Designing a minibinder against a DNA polymerase beta domain protein

The target is a DNA polymerase beta domain protein region from Fusobacteriaceae. Its site comprises a helical stretch from L54 to L68, the loop and strand that follow it through L74, and an acidic loop from E36 to D39, with S53 just ahead of the helix. All structures and binding effects described here come from computation, not measurement.

Target sequence: MINLRKINLLRDKLQILYNAERVYVFGSYAWGEPTEDSDLDILVISNKFKELSLGKRIAKATDILFDLDFPVDLVVETSEEFNLSKNTRGSLESYVDSKGVVLHG

The starting binder is an 84-residue helical protein: NNEAEKEGKVSPAGRRKIRKKIREVNKLFEEAEEAEDEEESKAIEKKFRKKLRELRNLMKKYGVSKRHAAKILETKERIFRDSQ

The predicted pose of the binder on its target:
């Protein structure tokens, strides 16, 4: 399992890279029972690269994610995208809003 | 031995080579978005497949864990598809 020091390091680097409004952990590390096979699931709320496609926003974190030496699922959304989607019952964003662990913000 | 190869054991030289290859792959996302016809898109996809295979081989060579390498490759595949 990934340790808290690596998670905090990731948080610090992502908040700086994205000028993040908020960084969440979601999935098994937030509300489940992570195993040795669990990826770390991270959602970043940021408007910094709003003109870029979702994939290109994630590509900005390439070196950070590689240097962590741990598999991370990264989602990057604008505040508007997150706020709109969290109003849909059963959406990922609704679960993140209600059950996510806030690392920053 | 092979069981001793774990997360965070990639040499500095290996890390530099892998990061350079990842940036080469990332450049193909822009080329894919800017492609103007199907023939150009197919040529870019062929380059992408080659670069992705090279990246996979480098990660294996320098001991990136299978799970970490798989996640990196899956993410690049998804981004590439979204760039077309």
């Amino acid at each position: 399992m990934i340790n808290l020091r690596k998670i905090n390091l990731l948080r610090d680097k992502l908040q700086i890279l994205y000028n993040a409004e908020r960084v969440y952990v979601f999935g098994s590390y937030a509300w489940g029972e992570p195993t040795e096979d669990s990826d770390l699931d991270i959602l970043v709320i940021s408007n910094k690269f709003k003109e870029l496609s979702l994939g290109k926003r994630i590509a900005k974190a390439t070196d950070i994610l590689f240097d962590l030496d741990f598999p991370v699922d990264l989602v990057v959304e604008t505040s508007e995208e997150f706020n709109l989607s969290k109003n849909t019952r059963g959406s990922l964003e609704s679960y993140v809003d209600s059950k996510g662990v806030v690392l920053h913000g | 031995n092979n069981e001793a190869e774990k997360e965070g054991k990639v040499s500095p030289a290996g890390r530099r080579k892998i990061r350079k290859k990842i940036r080469e792959v990332n450049k193909l996302f822009e080329e894919a978005e800017e492609a103007e016809d199907e023939e150009e898109s197919k040529a870019i996809e062929k380059k992408f497949r080659k670069k992705l295979r090279e990246l996979r081989n480098l990660m294996k060579k320098y001991g990136v864990s299978k799970r970490h390498a798989a996640k990196i490759l899956e993410t690049k595949e998804r981004i590439f598809r979204d760039s077309q």

Binder helix 1 runs along the target helix, while helix 3 reaches the loops and strand. Binder R15, I18, V64, H68 and I72 gather around target F66. Each trial changes the working design, the best so far, and is compared with it. Changes always name binder residues.

Trial 1 makes R23Y+I79L, and predicted binding is sharply reduced. Binder R23 in helix 1 had formed a salt bridge with target D63, and I79 in helix 3 had rested on target G55. The variant has no reliable pose, so neither the lost charge nor the altered branching can be singled out.

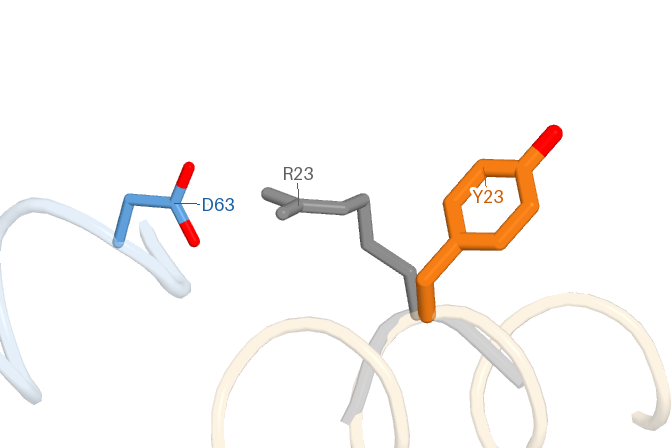
R23Y near target D63, laid onto the earlier pose, with the old side chain gray, the new one orange and target residues blue, as in all close-ups. Dashes in these pictures mark polar contacts in a single prediction; the discussion ignores those that don't recur across predictions.

Trial 2, I18F+R67Y, also ranks far lower. Binder I18 had touched target F66, while R67 in helix 3 had hydrogen-bonded to the acidic loop's backbone and paired with target D39. Crowding or lost charge could be responsible, but the placement is too uncertain to tell.

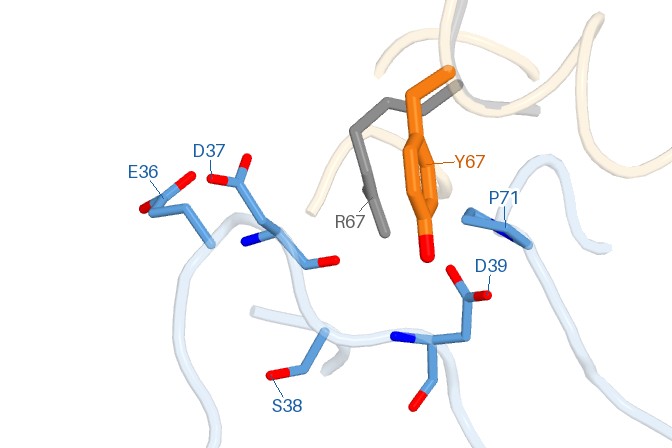
R67Y laid onto the earlier pose, beside target E36 to D39 and P71.

In trial 3, H68Y+I79E is predicted to be very damaging. Binder H68 had hydrogen-bonded to the backbone of target L65 and nestled against F66 and D69 to P71. Tyrosine needs more room, and glutamate puts a charge beside target G55, but again no dependable pose emerges. The starting binder remains the working design.

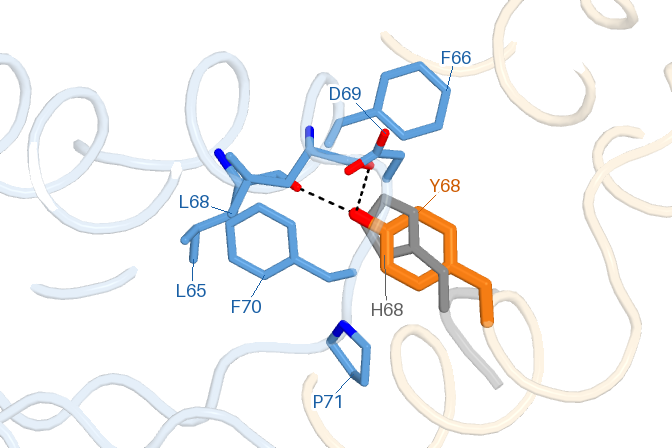
H68Y with target L65, F66 and L68 to P71.

With I22M+K76F in trial 4, the modelled interface improves greatly. Binder I22 in helix 1 had touched only target T62, whereas flexible methionine also reaches D63 and F66. In helix 3, F76 replaces lysine's hydrogen bond to T62 with nonpolar packing. Binder I72, R78 and D82 gain contacts, although R23 loses its salt bridge. Better coverage of the target helix probably explains the gain, and both changes enter the working design.

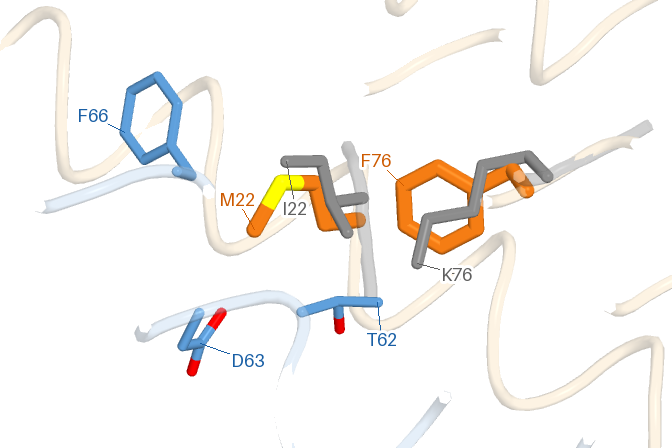
I22M and K76F with target T62, D63 and F66.

Trial 5 makes H68N alone, and it ranks far lower. Asparagine hydrogen-bonds to target D69, but gives up histidine's bond to the L65 backbone and its packing against F66. The new polar contacts apparently cannot replace the fit of the ring.

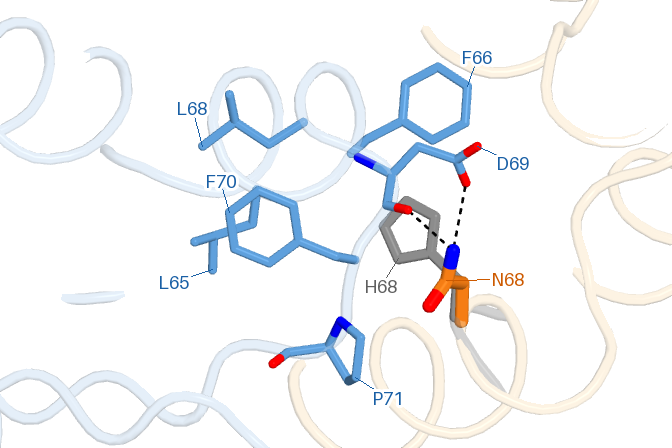
H68N with target L65, F66 and L68 to P71.

In trial 6, R19W+F29L+E30Q+F76L strongly reduces predicted binding. Tryptophan in helix 1 keeps arginine's packing on target D63 and F66 but cannot pair with D67. Binder positions 29 and 30 lose their faint contacts, L76 only grazes target T62, and binder E33 loses its salt bridge to target K56. Several losses may add up here.

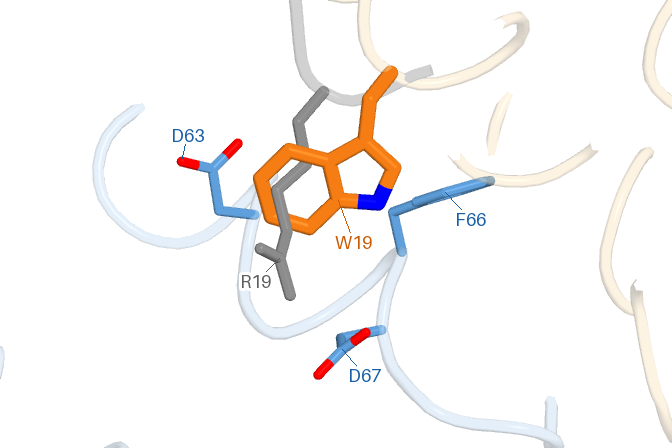
R19W with target D63, F66 and D67.

Trial 7, I72L, is predicted to be advantageous. Both side chains lie against target L65 and F66 from helix 3, and binder F29 now settles on target A59. Leucine may fit this nonpolar patch better or favor the helix, though its own contacts do not explain the gain. L72 joins the working design.

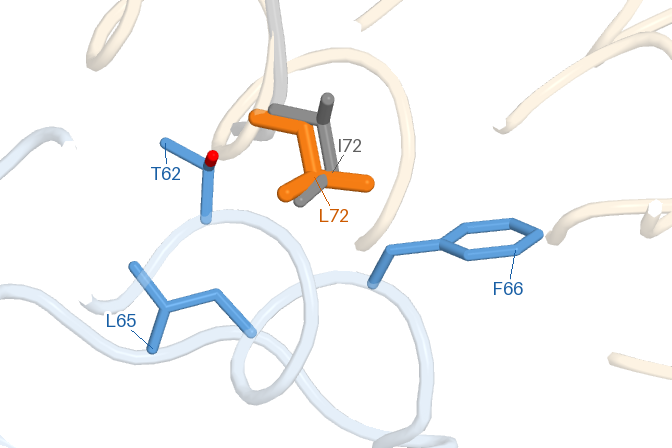
I72L with target T62, L65 and F66.

For E30D in trial 8, predicted binding is essentially unchanged. The shorter acid in helix 1 forms a salt bridge with target K56, which glutamate had only brushed. Exposed charge pairs compete with water, which may explain the lack of benefit. The change is not kept.

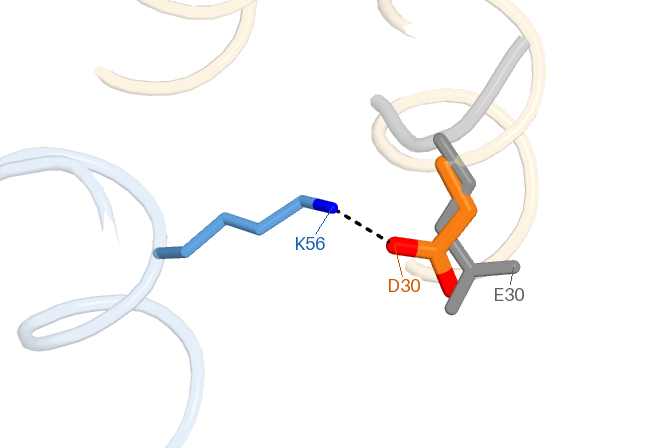
E30D with target K56.

Trial 9 combines R15K+I18V+R67Y+K71R and is predicted to be tolerated. Binder K15 and V18 still touch target F66, while salt bridges from position 15 to target D67 and from position 67 to target D37 disappear. R71 in helix 3 preserves lysine's pairing with target D39 and D73. R67Y is thus acceptable in this setting, despite trial 2, but nothing is carried forward.

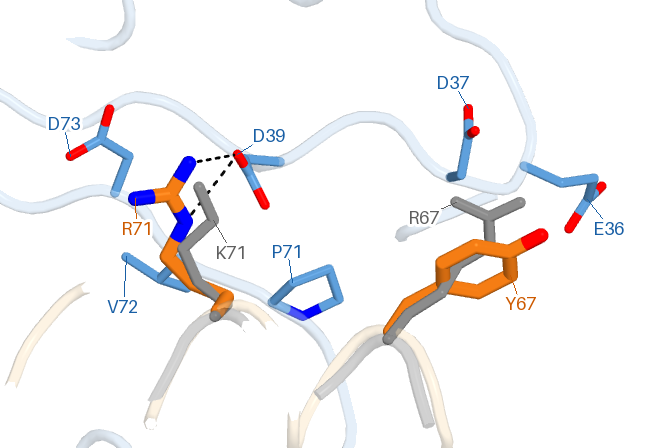
K71R and R67Y with target E36, D37, D39 and P71 to D73.

With R67H+K71F in trial 10, the modelled interface deteriorates severely. Histidine leaves target D37 for P71, and phenylalanine touches target L65 and P71 but cannot pair with D39 or D73. Since trial 9 tolerates losing R67, the missing positive charge at binder position 71 is the likelier cause.

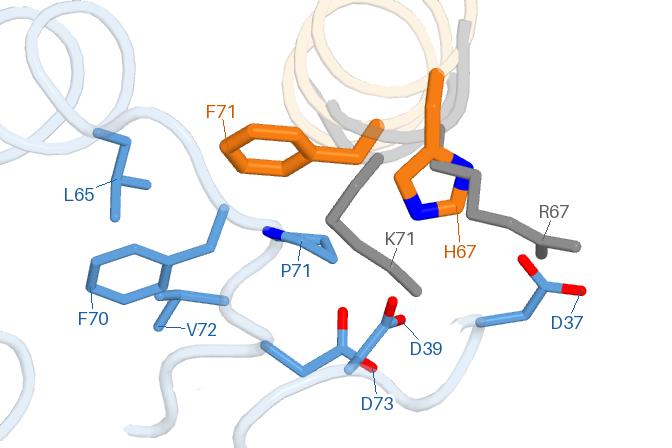
K71F and R67H with target D37, D39, L65 and F70 to D73.

Trial 11, M22N, ranks lower. Asparagine trades methionine's packing on target T62, D63 and F66 for a hydrogen bond to D63, and binder R19 also slips off F66. This position seems to need a nonpolar side chain.

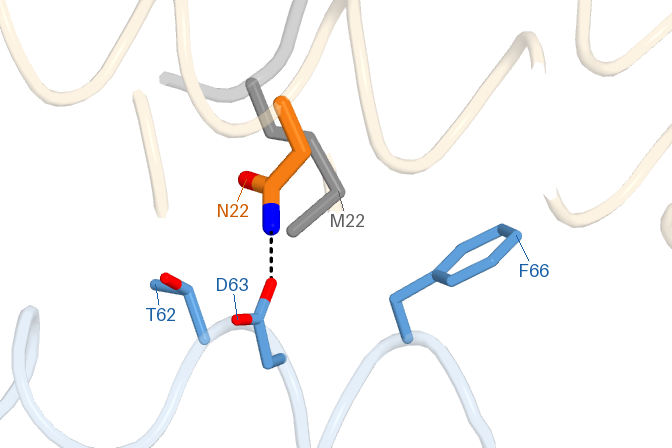
M22N with target T62, D63 and F66.

In trial 12, E7D+F29L+L72V+F76N is predicted to be harmful. All four side chains shrink. D7, in a binder loop, scarcely reaches target D69, L29 leaves target A59, V72 loses target L65 and only skims F66, and N76 leaves target T62. Thinner packing along the helix probably outweighs the contacts gained elsewhere.

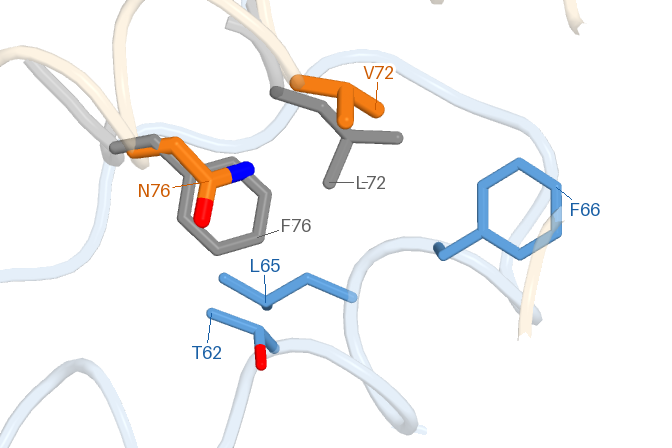
L72V and F76N with target T62, L65 and F66.

Trial 13 makes R15K+E30D+M59F+S83V, and predicted binding is improved. Binder F59 in helix 2 reaches target F66, and V83 at the end of helix 3 meets target K56, where neither predecessor had a steady contact. D30 pairs with K56, while K15 stays on F66 without the bridge to target D67. E30D alone was neutral, so the added packing is a plausible explanation, though it is not isolated. All four enter the working design.

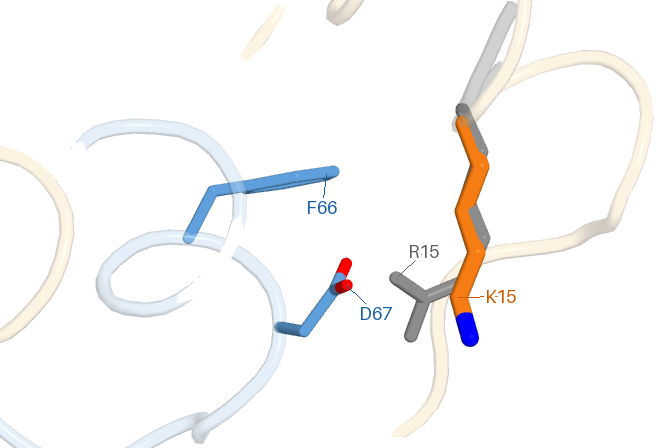
R15K with target F66 and D67.

H68W, in trial 14, reduces predicted binding. Tryptophan still lies against target F66, D69 and F70, but the hydrogen bond to the L65 backbone is gone, as it was with asparagine. Histidine appears to combine suitable size with a well-placed donor.

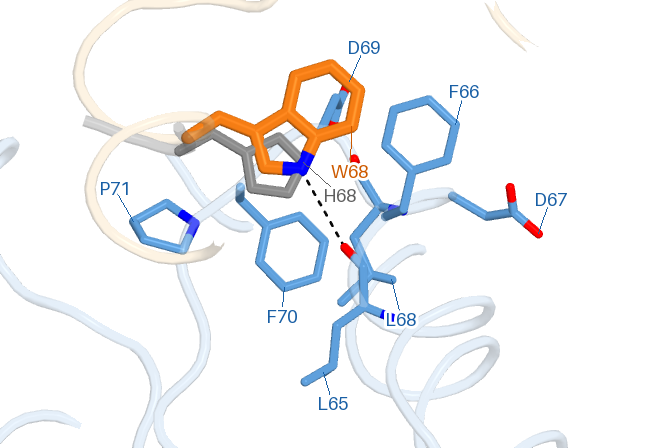
H68W with target L65 through P71.

Trial 15, D30E+F76S, ranks lower. Glutamate keeps the salt bridge to target K56, whereas little serine makes no steady contact with target T62. With the two acids nearly equivalent in trial 8, the loss of the binder's aromatic ring is the probable cause.

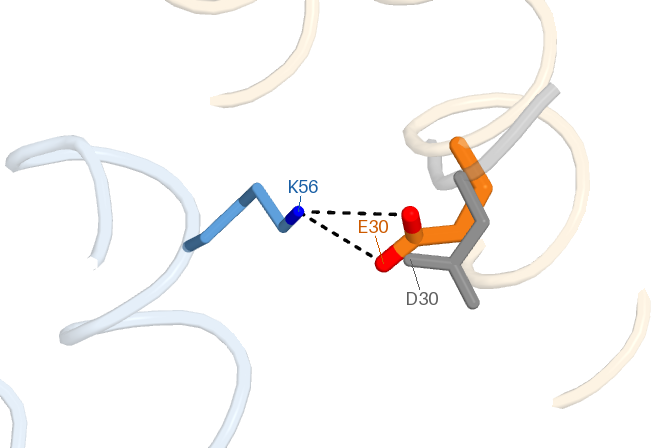
D30E with target K56.

In trial 16, R19E+E33L+R67Q+F76L makes the modelled interface deteriorate. Binder E19 places a negative charge near target D67, where arginine had been attracted. L33 touches target K56 without pairing with it, Q67 keeps a hydrogen bond to target D37 but no salt bridges, and L76 again hardly reaches target T62. Poorer charge matching and packing may both contribute.

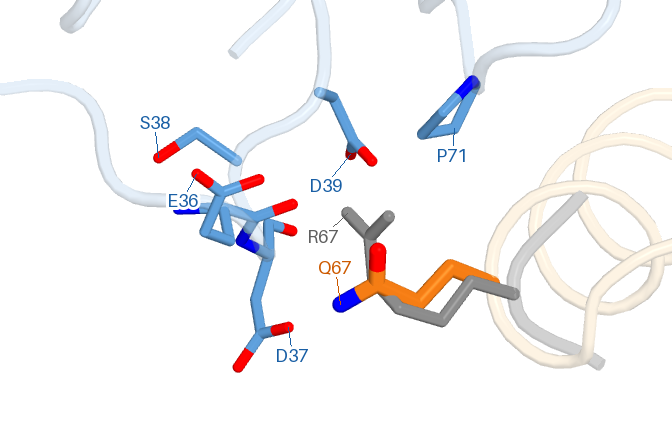
R67Q with target E36 to D39 and P71.

Trial 17, F29V+D82S, is predicted to be harmless. Valine leaves target A59 and only brushes K56. Serine, near the end of helix 3, keeps aspartate's hydrogen bond to the target G55 backbone but loses the one to S53. These peripheral contacts seem dispensable, and the working design stays as it is.

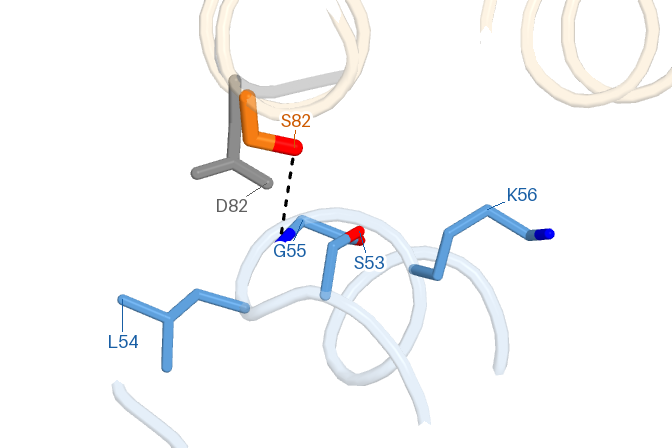
D82S with target S53 to K56.

Predicted binding is about the same with V25L+F29I+D30T+E54Q in trial 18. Binder positions 25 and 54 have no steady target contact before or after. I29 loses target A59, and T30 replaces the salt bridge to target K56 with a hydrogen bond, suggesting again that this edge is forgiving. None is kept.

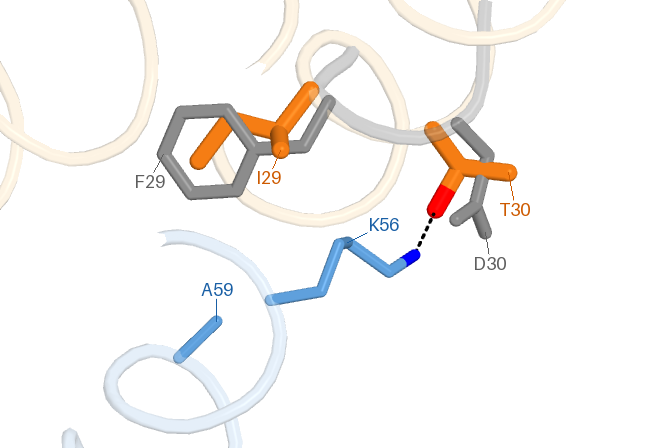
D30T and F29I with target K56 and A59.

Trial 19, M22I+R67K, is predicted to be tolerated. Isoleucine keeps target F66 but loses D63, and lysine still pairs with target D37, though no longer with D39. Restoring I22 at little apparent cost hints that F76 mattered more in trial 4, although the surroundings now differ. Neither change is adopted.

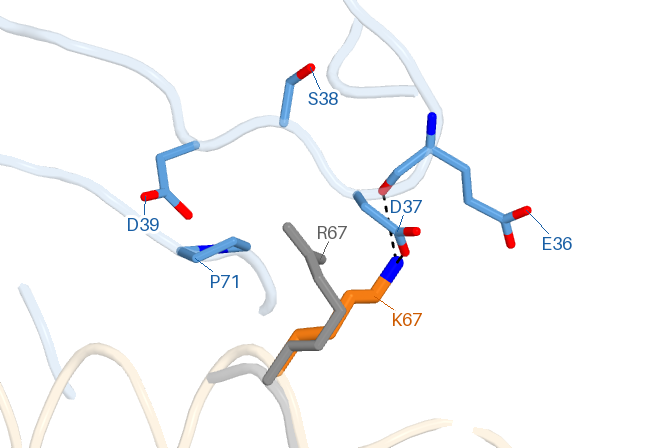
R67K with target E36 to D39 and P71.

The best design is the one from trial 13, which carries R15K+I22M+E30D+M59F+I72L+K76F+S83V. It ranks far higher than the start and has a confidently predicted interface.

Final sequence: NNEAEKEGKVSPAGKRKIRKKMREVNKLFDEAEEAEDEEESKAIEKKFRKKLRELRNLFKKYGVSKRHAAKLLETFERIFRDVQ

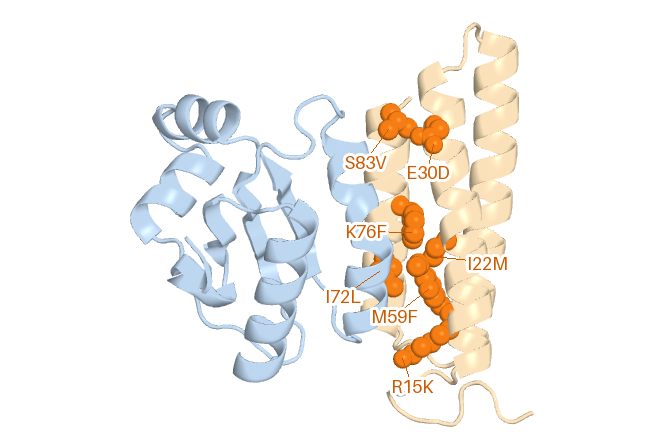
The whole final complex, with the target pale blue, the binder pale orange and side chains that differ from the start as orange spheres.

The predictions favor a binder that covers target T62, L65 and F66 with well-fitted nonpolar side chains: methionine or isoleucine at binder position 22, leucine at 72 and phenylalanine at 76. Phenylalanine at 59 and valine at 83 extend the packing, though their support comes only from a combined change. Histidine is preferred at binder position 68, where it bonds to the target L65 backbone.

Around that core, the predictions favor lysine or arginine at binder position 71, between target D39 and D73, and probably arginine at 19, facing target D67. Binder positions 15, 29, 30, 67 and 82 accept some variation. They argue against replacing H68, putting a short polar residue at 22, shrinking F76, or removing the positive charge at 19 or 71, although the evidence for 76, 19 and 71 comes from changes made together with others.